The surface this binder covers is one face of a plasmid stabilization system protein from Maricaulaceae, possibly a single domain of it. It takes in a helix with both charged and hydrophobic side chains, the partly aromatic loop that follows, and the end of a nearby strand. The binder is a nanobody, and both chains are numbered sequentially, without an antibody numbering scheme. All structures and outcomes here are computed, so real binding may differ.

Target sequence: MRIELSTRAAADLRNLYLQGAEDFGILQAENYLATLEDSLRLIGEFPYAGTAGNSTDPTLRAYSVKSHRILYRIRDGSVPLIIRILHARQLPPELA

Starting binder: QVQLQESGGGLVQPGGSLRLSCAASGSISSNDVVGWYRQAPGKQREPVAISVTPDNTFYAEPVKGRFTISRDNAQNKVYLQMNSLKPEDTAVYYCWLRLEDRPRPSWGQGTQVTVSS

Structure prediction before any mutation:
């Protein structure tokens, strides 16, 4: 609503839920998903709440939630674009 | 479930100040996210301020430089200092808390702020 999910980020969410349900059960996966969805809402309401990395792209930010980071882009005139939702170990060092 | 209760609202003249308090029934830690939202008559609820950690705060554009969010984790309280108040700040102000170990945020019942001559 106040954010846009990329195709890759939507797949990341789906895969995260399925893996979590398999490893920890449906209740835990749903609770984790709810926390992620609330963090996506906060990014839409406060686009600068994530941290800027050392990347060459100043519009790129990452928001930490639990063991994951939401990688997103601030766009002039548009809602933030959610690019990926990755485990913290998967982010490039300049964005960690 | 943590209960939140706001206080400190009231009637104030333009240019005045108010400090809102939010008492939490449980512990607030540095990893918990706290914030304030407001809802004016006939409008949708809108964000005002958020504290992601005690040292990392963010504000909606209409209130930047005038409002300050803070917290006292030892007393389980969240504050909103509102300076240079304007009539457009008139709204019900809601405290909001997302505990690190809980999936969904808690909301307070709200406190009325009225800025009028």
């Amino acid at each position: 609503m106040r954010i846009e999910l990329s195709t890759r980020a939507a797949a990341d969410l789906r895969n995260l839920y399925l893996q979590g349900a398999e490893d920890f059960g449906i209740l835990q996966a749903e609770n984790y998903l709810a926390t992620l969805e609330d963090s996506l809402r906060l990014i839409g309401e406060f686009p600068y709440a994530g941290t800027a990395g050392n990347s060459t792209d100043p519009t790129l930010r990452a928001y930490s939630v639990k063991s994951h980071r939401i990688l997103y882009r601030i766009r002039d005139g548009s809602v933030p674009l959610i690019i990926r939702i990755l485990h913290a170990r998967q982010l490039p060092p300049e964005l960690a | 479930q943590v209960q939140l209760q706001e206080s400190g609202g009231g009637l104030v003249q333009p240019g005045g100040s108010l400090r809102l308090s939010c008492a939490a029934s449980g512990s607030i830690s540095s990893n918990d996210v706290v914030g304030w939202y407001r809802q004016a008559p006939g409008k949708q609820r809108e964000p005002v301020a958020i504290s992601v950690t005690p040292d990392n705060t963010f504000y909606a554009e209409p209130v930047k430089g005038r409002f300050t969010i803070s917290r006292d984790n030892a007393q389980n309280k969240v504050y909103l200092q509102m300076n240079s108040l304007k009539p457009e700040d008139t709204a019900v102000y809601y405290c909001w808390l997302r505990l690190e170990d809980r999936p969904r945020p808690s909301w307070g019942q709200g406190t009325q702020v009225t800025v009028s001559s």

At the start, the binder's framework Tyr37 hydrogen bonds to target Arg41 and Glu45, while its Pro47, Ile50, Phe58 and Trp96 cover a patch around target Leu42 and Phe46. Its CDR3 loop runs along the helix and reaches target Lys66. Each candidate makes one edit to the parent sequence, meaning the best design up to that point.

For the first candidate, D101N in CDR3, the prediction is weakened binding relative to the parent sequence. Binder Asp101 only grazes target Lys66, and with asparagine there the binder has no reliable placement. The edit keeps the shape but removes a negative charge, so a loose attraction to the lysine may matter, although so faint a contact explains little.

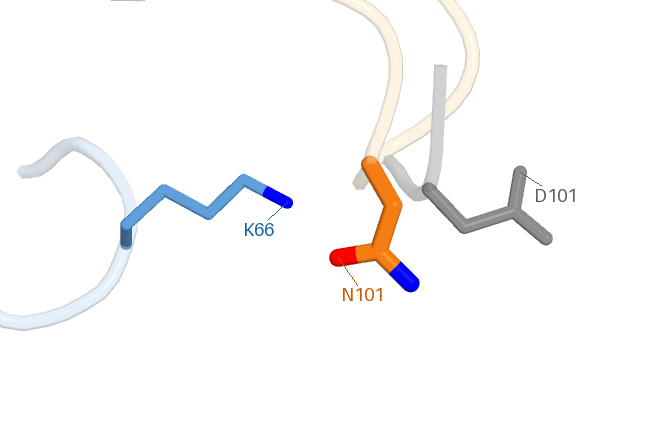
D101N near target Lys66, with the variant overlaid on the earlier pose, the old side chain in gray, the new one in orange and the target in blue. The close-ups each come from a single predicted structure, whose polar contacts are dashed; only those that persist from model to model count as bonds in the text.

The P103I variant probably binds the target worse. Binder Pro103, in CDR3, rests against target Asn31, whereas the isoleucine version has no well-defined binding position. Isoleucine plausibly gives up proline's restraint on the backbone without offering anything useful to this polar part of the helix.

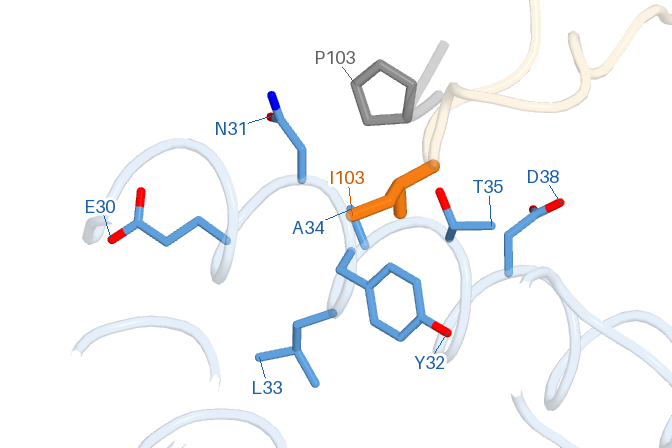
P103I overlaid on the earlier pose, beside target Asn31, Tyr32, Ala34 and Thr35.

With R98Y in place, the binder is expected to hold the target more loosely. Arg98, in the binder's CDR3, lies against target Asp38, forms a salt bridge with it and hydrogen bonds to Ser39. The tyrosine variant cannot be placed with confidence. Its hydroxyl can donate a hydrogen bond, but a neutral ring seems a poor partner for the aspartate.

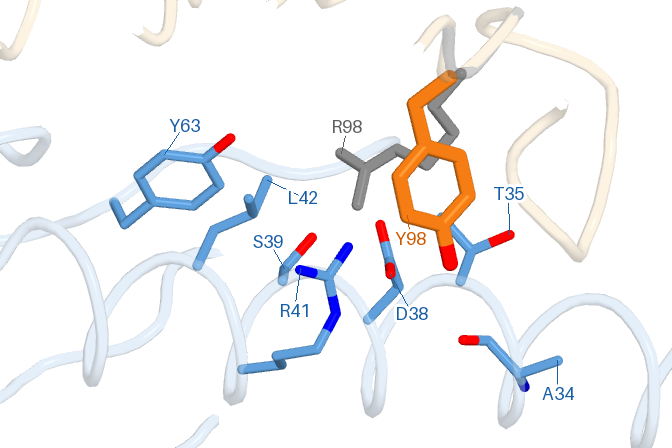
R98Y overlaid on the earlier pose, with target Asp38, Ser39, Arg41 and Leu42.

For R98L, the computed result is a loss relative to the parent sequence. Leucine keeps some of arginine's hydrocarbon bulk but has no group that can bond to target Asp38 or Ser39, and the complex becomes uncertain. Packing alone appears insufficient here.

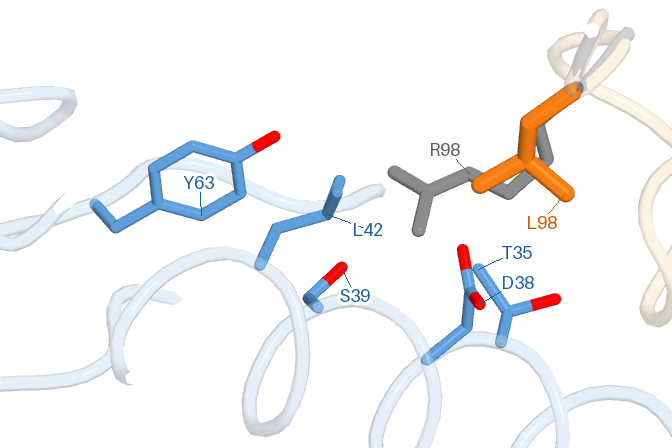
R98L overlaid on the earlier pose, with target Thr35, Asp38, Ser39 and Leu42.

If R98S is tested, it should come out behind the parent sequence. Serine is polar but uncharged, and probably too short to span the gap to target Asp38 and Ser39. No dependable arrangement emerges, so the starting sequence remains the parent.

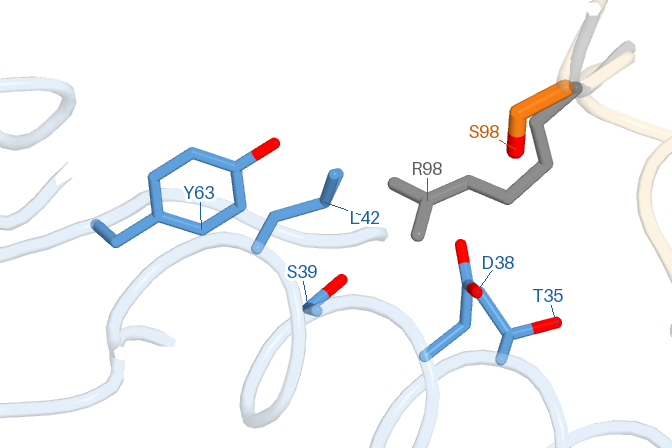
R98S overlaid on the earlier pose, facing target Asp38 and Ser39.

For P103Y, the prediction is improved binding relative to the parent sequence. Where proline touches only target Asn31, tyrosine packs against Asn31, Tyr32 and Lys66, hydrogen bonds to Gln28, and makes a backbone hydrogen bond with Thr35. Its neighbors join in: binder Arg102 gains a backbone hydrogen bond with target Lys66, and binder Arg104 a hydrogen bond to target Asn31. A broad ring with a polar tip seems to suit this site and to settle the loop around it. The edit is carried forward.

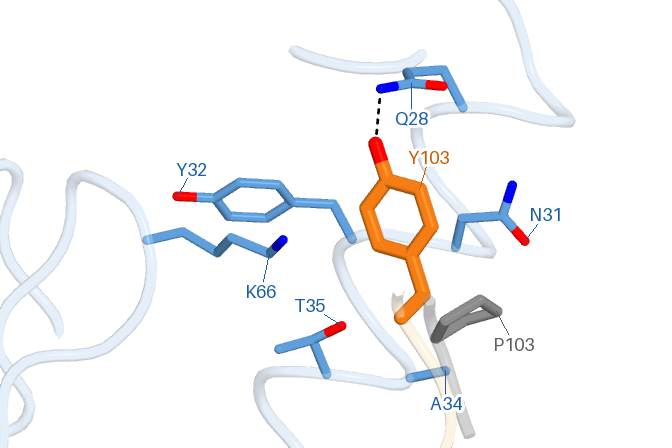
P103Y among target Gln28, Asn31, Tyr32, Thr35 and Lys66.

The P105I variant probably binds the target much worse. Binder Pro105, late in CDR3, sits against target Asp38, and the isoleucine version has no convincing fit to the target. The proline may help set the loop's path, or a branched side chain may crowd the aspartate that binder Arg98 pairs with.

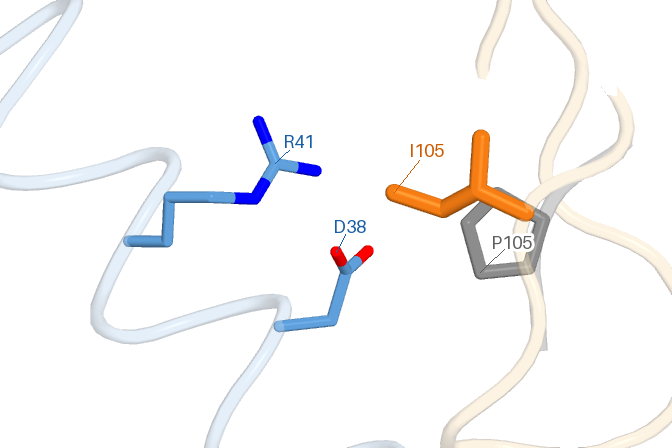
P105I overlaid on the earlier pose, next to target Asp38 and Arg41.

Once R104Q is introduced, the binder is predicted to bind far more loosely. Arg104, in the binder's CDR3, hydrogen bonds to target Asn31 and lies against Ala34, while glutamine leaves the binding position unresolved. Glutamine can also form hydrogen bonds, so the missing ingredient is likely arginine's reach or its charge.

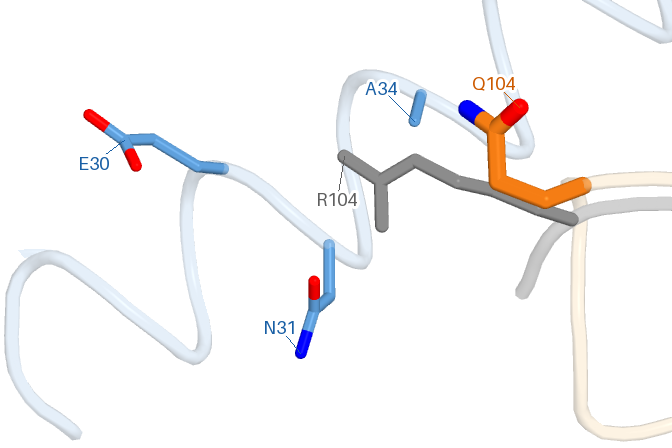
R104Q overlaid on the earlier pose, with target Glu30, Asn31 and Ala34.

Modelled binding for Y103N shows a large loss relative to the parent sequence. The binder's tyrosine stretches across target Asn31, Tyr32 and Lys66 and bonds to Gln28, whereas the asparagine variant has no secure placement. A small amide presumably cannot cover that surface, so polarity alone does not appear to account for the tyrosine's value.

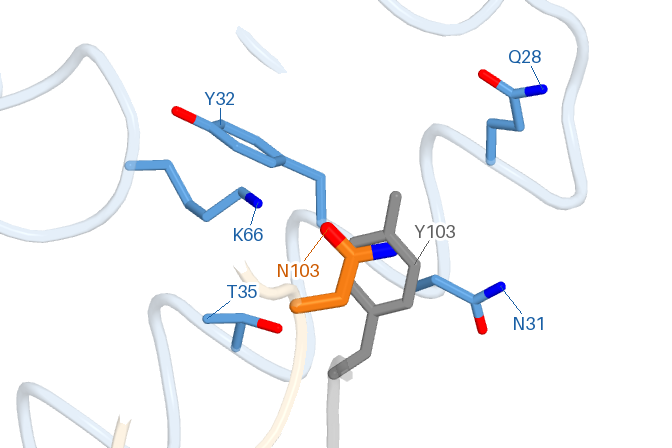
Y103N with target Gln28, Asn31, Tyr32, Thr35 and Lys66.

If R98K is tested, it should come out well behind the parent sequence. Lysine keeps the positive charge, yet no trustworthy complex results. Arginine's flat guanidinium group donates hydrogen bonds in several directions, which probably lets it hold target Asp38 and Ser39 together in a way that lysine's single amino group cannot.

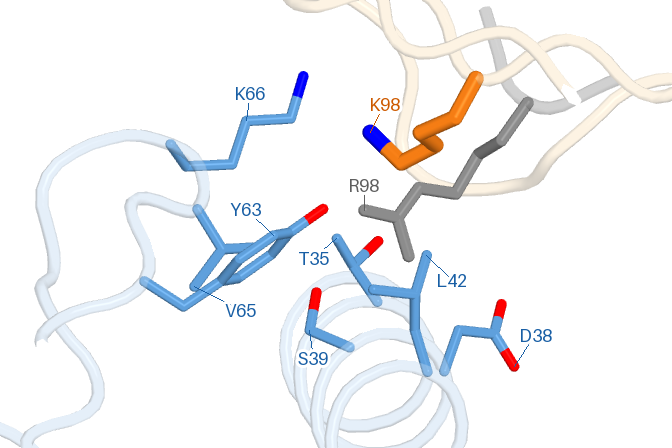
R98K with target Thr35, Asp38, Ser39 and Leu42.

For R104L, the prediction is sharply weakened binding relative to the parent sequence. Leucine could in principle pack on target Ala34, but it cannot replace arginine's hydrogen bond to target Asn31, and the binder's position is again uncertain. Together with the glutamine result, this suggests a need for length and a charged, hydrogen-bonding tip.

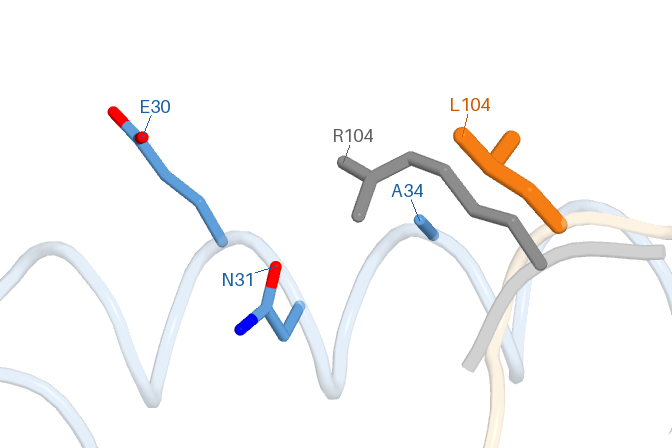
R104L overlaid on the earlier pose, with target Glu30, Asn31 and Ala34.

The N31I variant probably binds the target better. This edit changes the binder's own Asn31, in CDR1, and neither asparagine nor isoleucine keeps a steady contact with the target. Nearby, however, binder Val33 begins to pack on target Leu42. A small shift in CDR1 could be responsible, but the contacts do not establish the cause. The edit joins P103Y in the parent sequence.

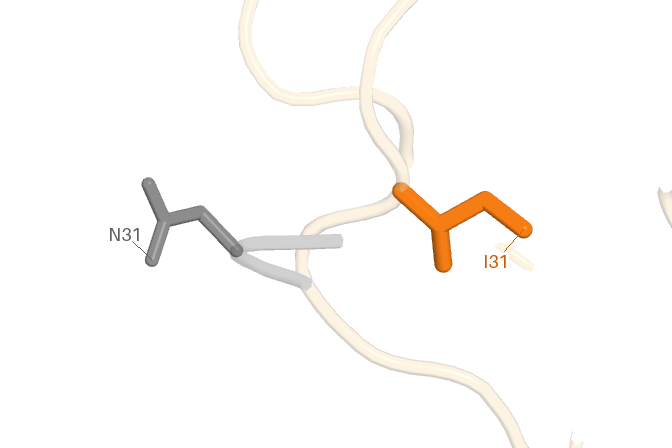
N31I with the old binder overlaid on the new pose and no target residue close enough to be drawn.

With F58N in place, the binder is expected to hold the target more tightly. Binder Phe58, in CDR2, packs on target Phe46, Tyr48 and Ala49. Asparagine keeps Phe46 and Ala49 and gives up Tyr48, while binder Asn56 gains a hydrogen bond to the backbone of target Ala49. The smaller side chain may let CDR2 settle against the target loop, trading some aromatic packing for a well-placed polar bond. This edit is also carried forward.

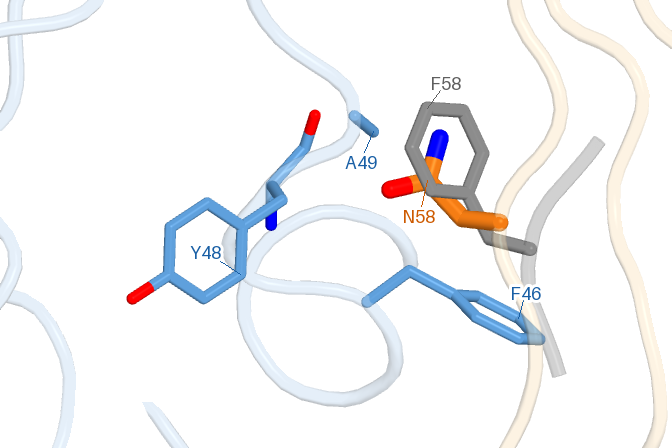
F58N against target Phe46, Tyr48 and Ala49.

For Y103I, the computed result is a large loss relative to the parent sequence. The complex is still defined, but isoleucine touches only target Asn31, losing tyrosine's contacts with Gln28, Tyr32, Thr35 and Lys66. Binder Arg102 and Arg104 also lose their hydrogen bonds to target Lys66 and Asn31, and binder Arg98 no longer packs on target Thr35. Since the Arg102 and Arg104 bonds arrive with the tyrosine and leave with it, the ring appears to organize this whole stretch of CDR3.

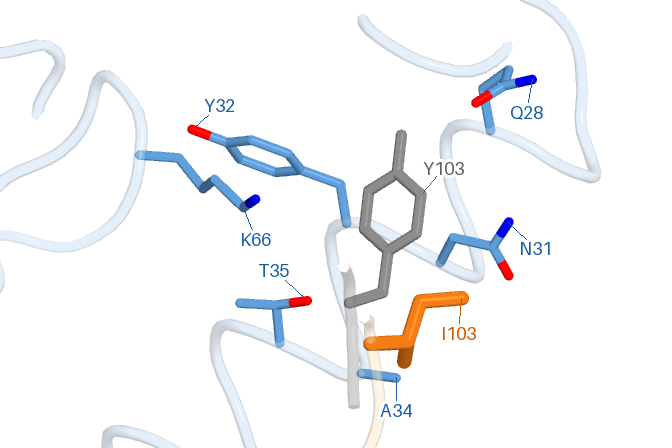
Y103I with target Gln28, Asn31, Tyr32, Thr35 and Lys66.

If R98L is tested in the current parent sequence, it should come out far behind. Binder Arg98 now packs on target Thr35 as well as bonding to Asp38 and Ser39, and leucine once more leaves the binder without a clear position. The gains elsewhere do not seem to compensate for removing these polar bonds.

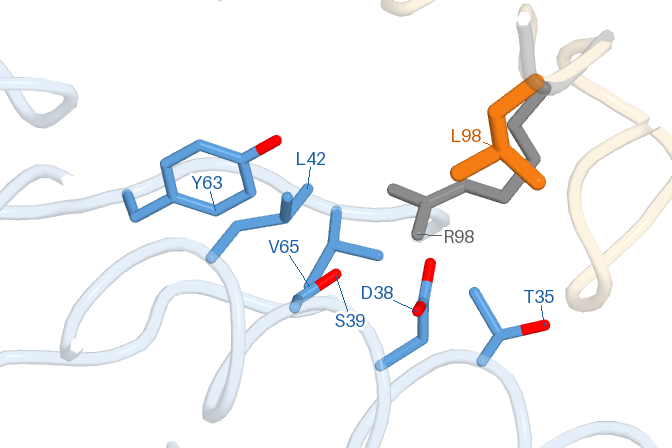
R98L overlaid on the earlier pose, with target Thr35, Asp38, Ser39 and Tyr63.

For R98W, the prediction is greatly weakened binding relative to the parent sequence. In place of arginine's contacts with target Thr35, Asp38 and Ser39, tryptophan packs on target Leu13, Arg14 and Tyr17, with the binder in a different pose. The bulky, neutral ring probably cannot serve the original site, and its new contacts are no sign of a better fit.

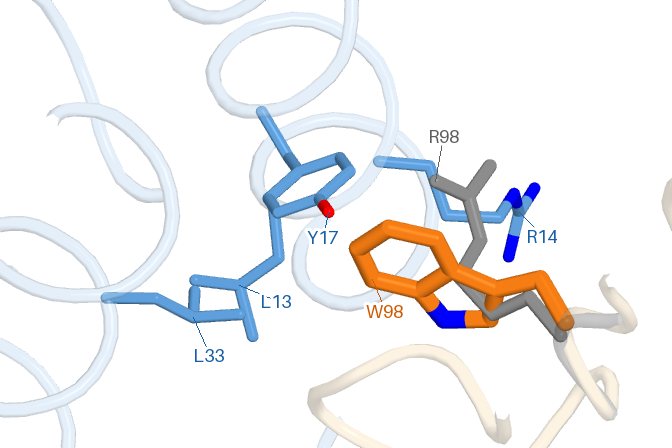
R98W with the old binder overlaid on the new pose, beside target Leu13, Arg14 and Tyr17.

The best design overall combines P103Y, N31I and F58N. It is predicted to bind far better than the starting binder, and its interface is modelled with confidence.

Final binder: QVQLQESGGGLVQPGGSLRLSCAASGSISSIDVVGWYRQAPGKQREPVAISVTPDNTNYAEPVKGRFTISRDNAQNKVYLQMNSLKPEDTAVYYCWLRLEDRYRPSWGQGTQVTVSS

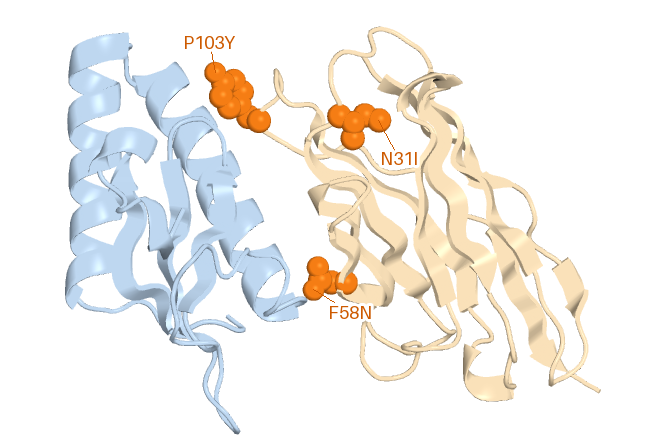
The whole final complex, with the target in pale blue, the binder in pale orange and the side chains that differ from the start as orange spheres.

The predictions favor a binder that holds the target helix through precise CDR3 chemistry. Binder position 98 calls for arginine, paired with target Asp38 and Ser39, and no substitute tried there matches it, even lysine. Position 103 favors tyrosine, whose ring and hydroxyl suit the site formed by target Gln28, Asn31, Tyr32 and Lys66. Position 104 favors arginine reaching target Asn31. Binder Asp101 and Pro105 are also worth keeping, though each rests on a single substitution.

Farther along the interface, the predictions favor asparagine over phenylalanine at binder position 58, with Asn56 bonding to the backbone of target Ala49, and isoleucine at binder position 31, apparently for indirect reasons. Binder Val33 and Trp96 cover target Leu42, binder Pro47 and Ile50 cover target Phe46, and binder Tyr37 bonds to target Arg41 and Glu45, although none of these is varied here. The edits to avoid are those that remove charge from CDR3, shrink Tyr103, or put a purely hydrophobic side chain where the target helix offers a salt bridge or hydrogen bond.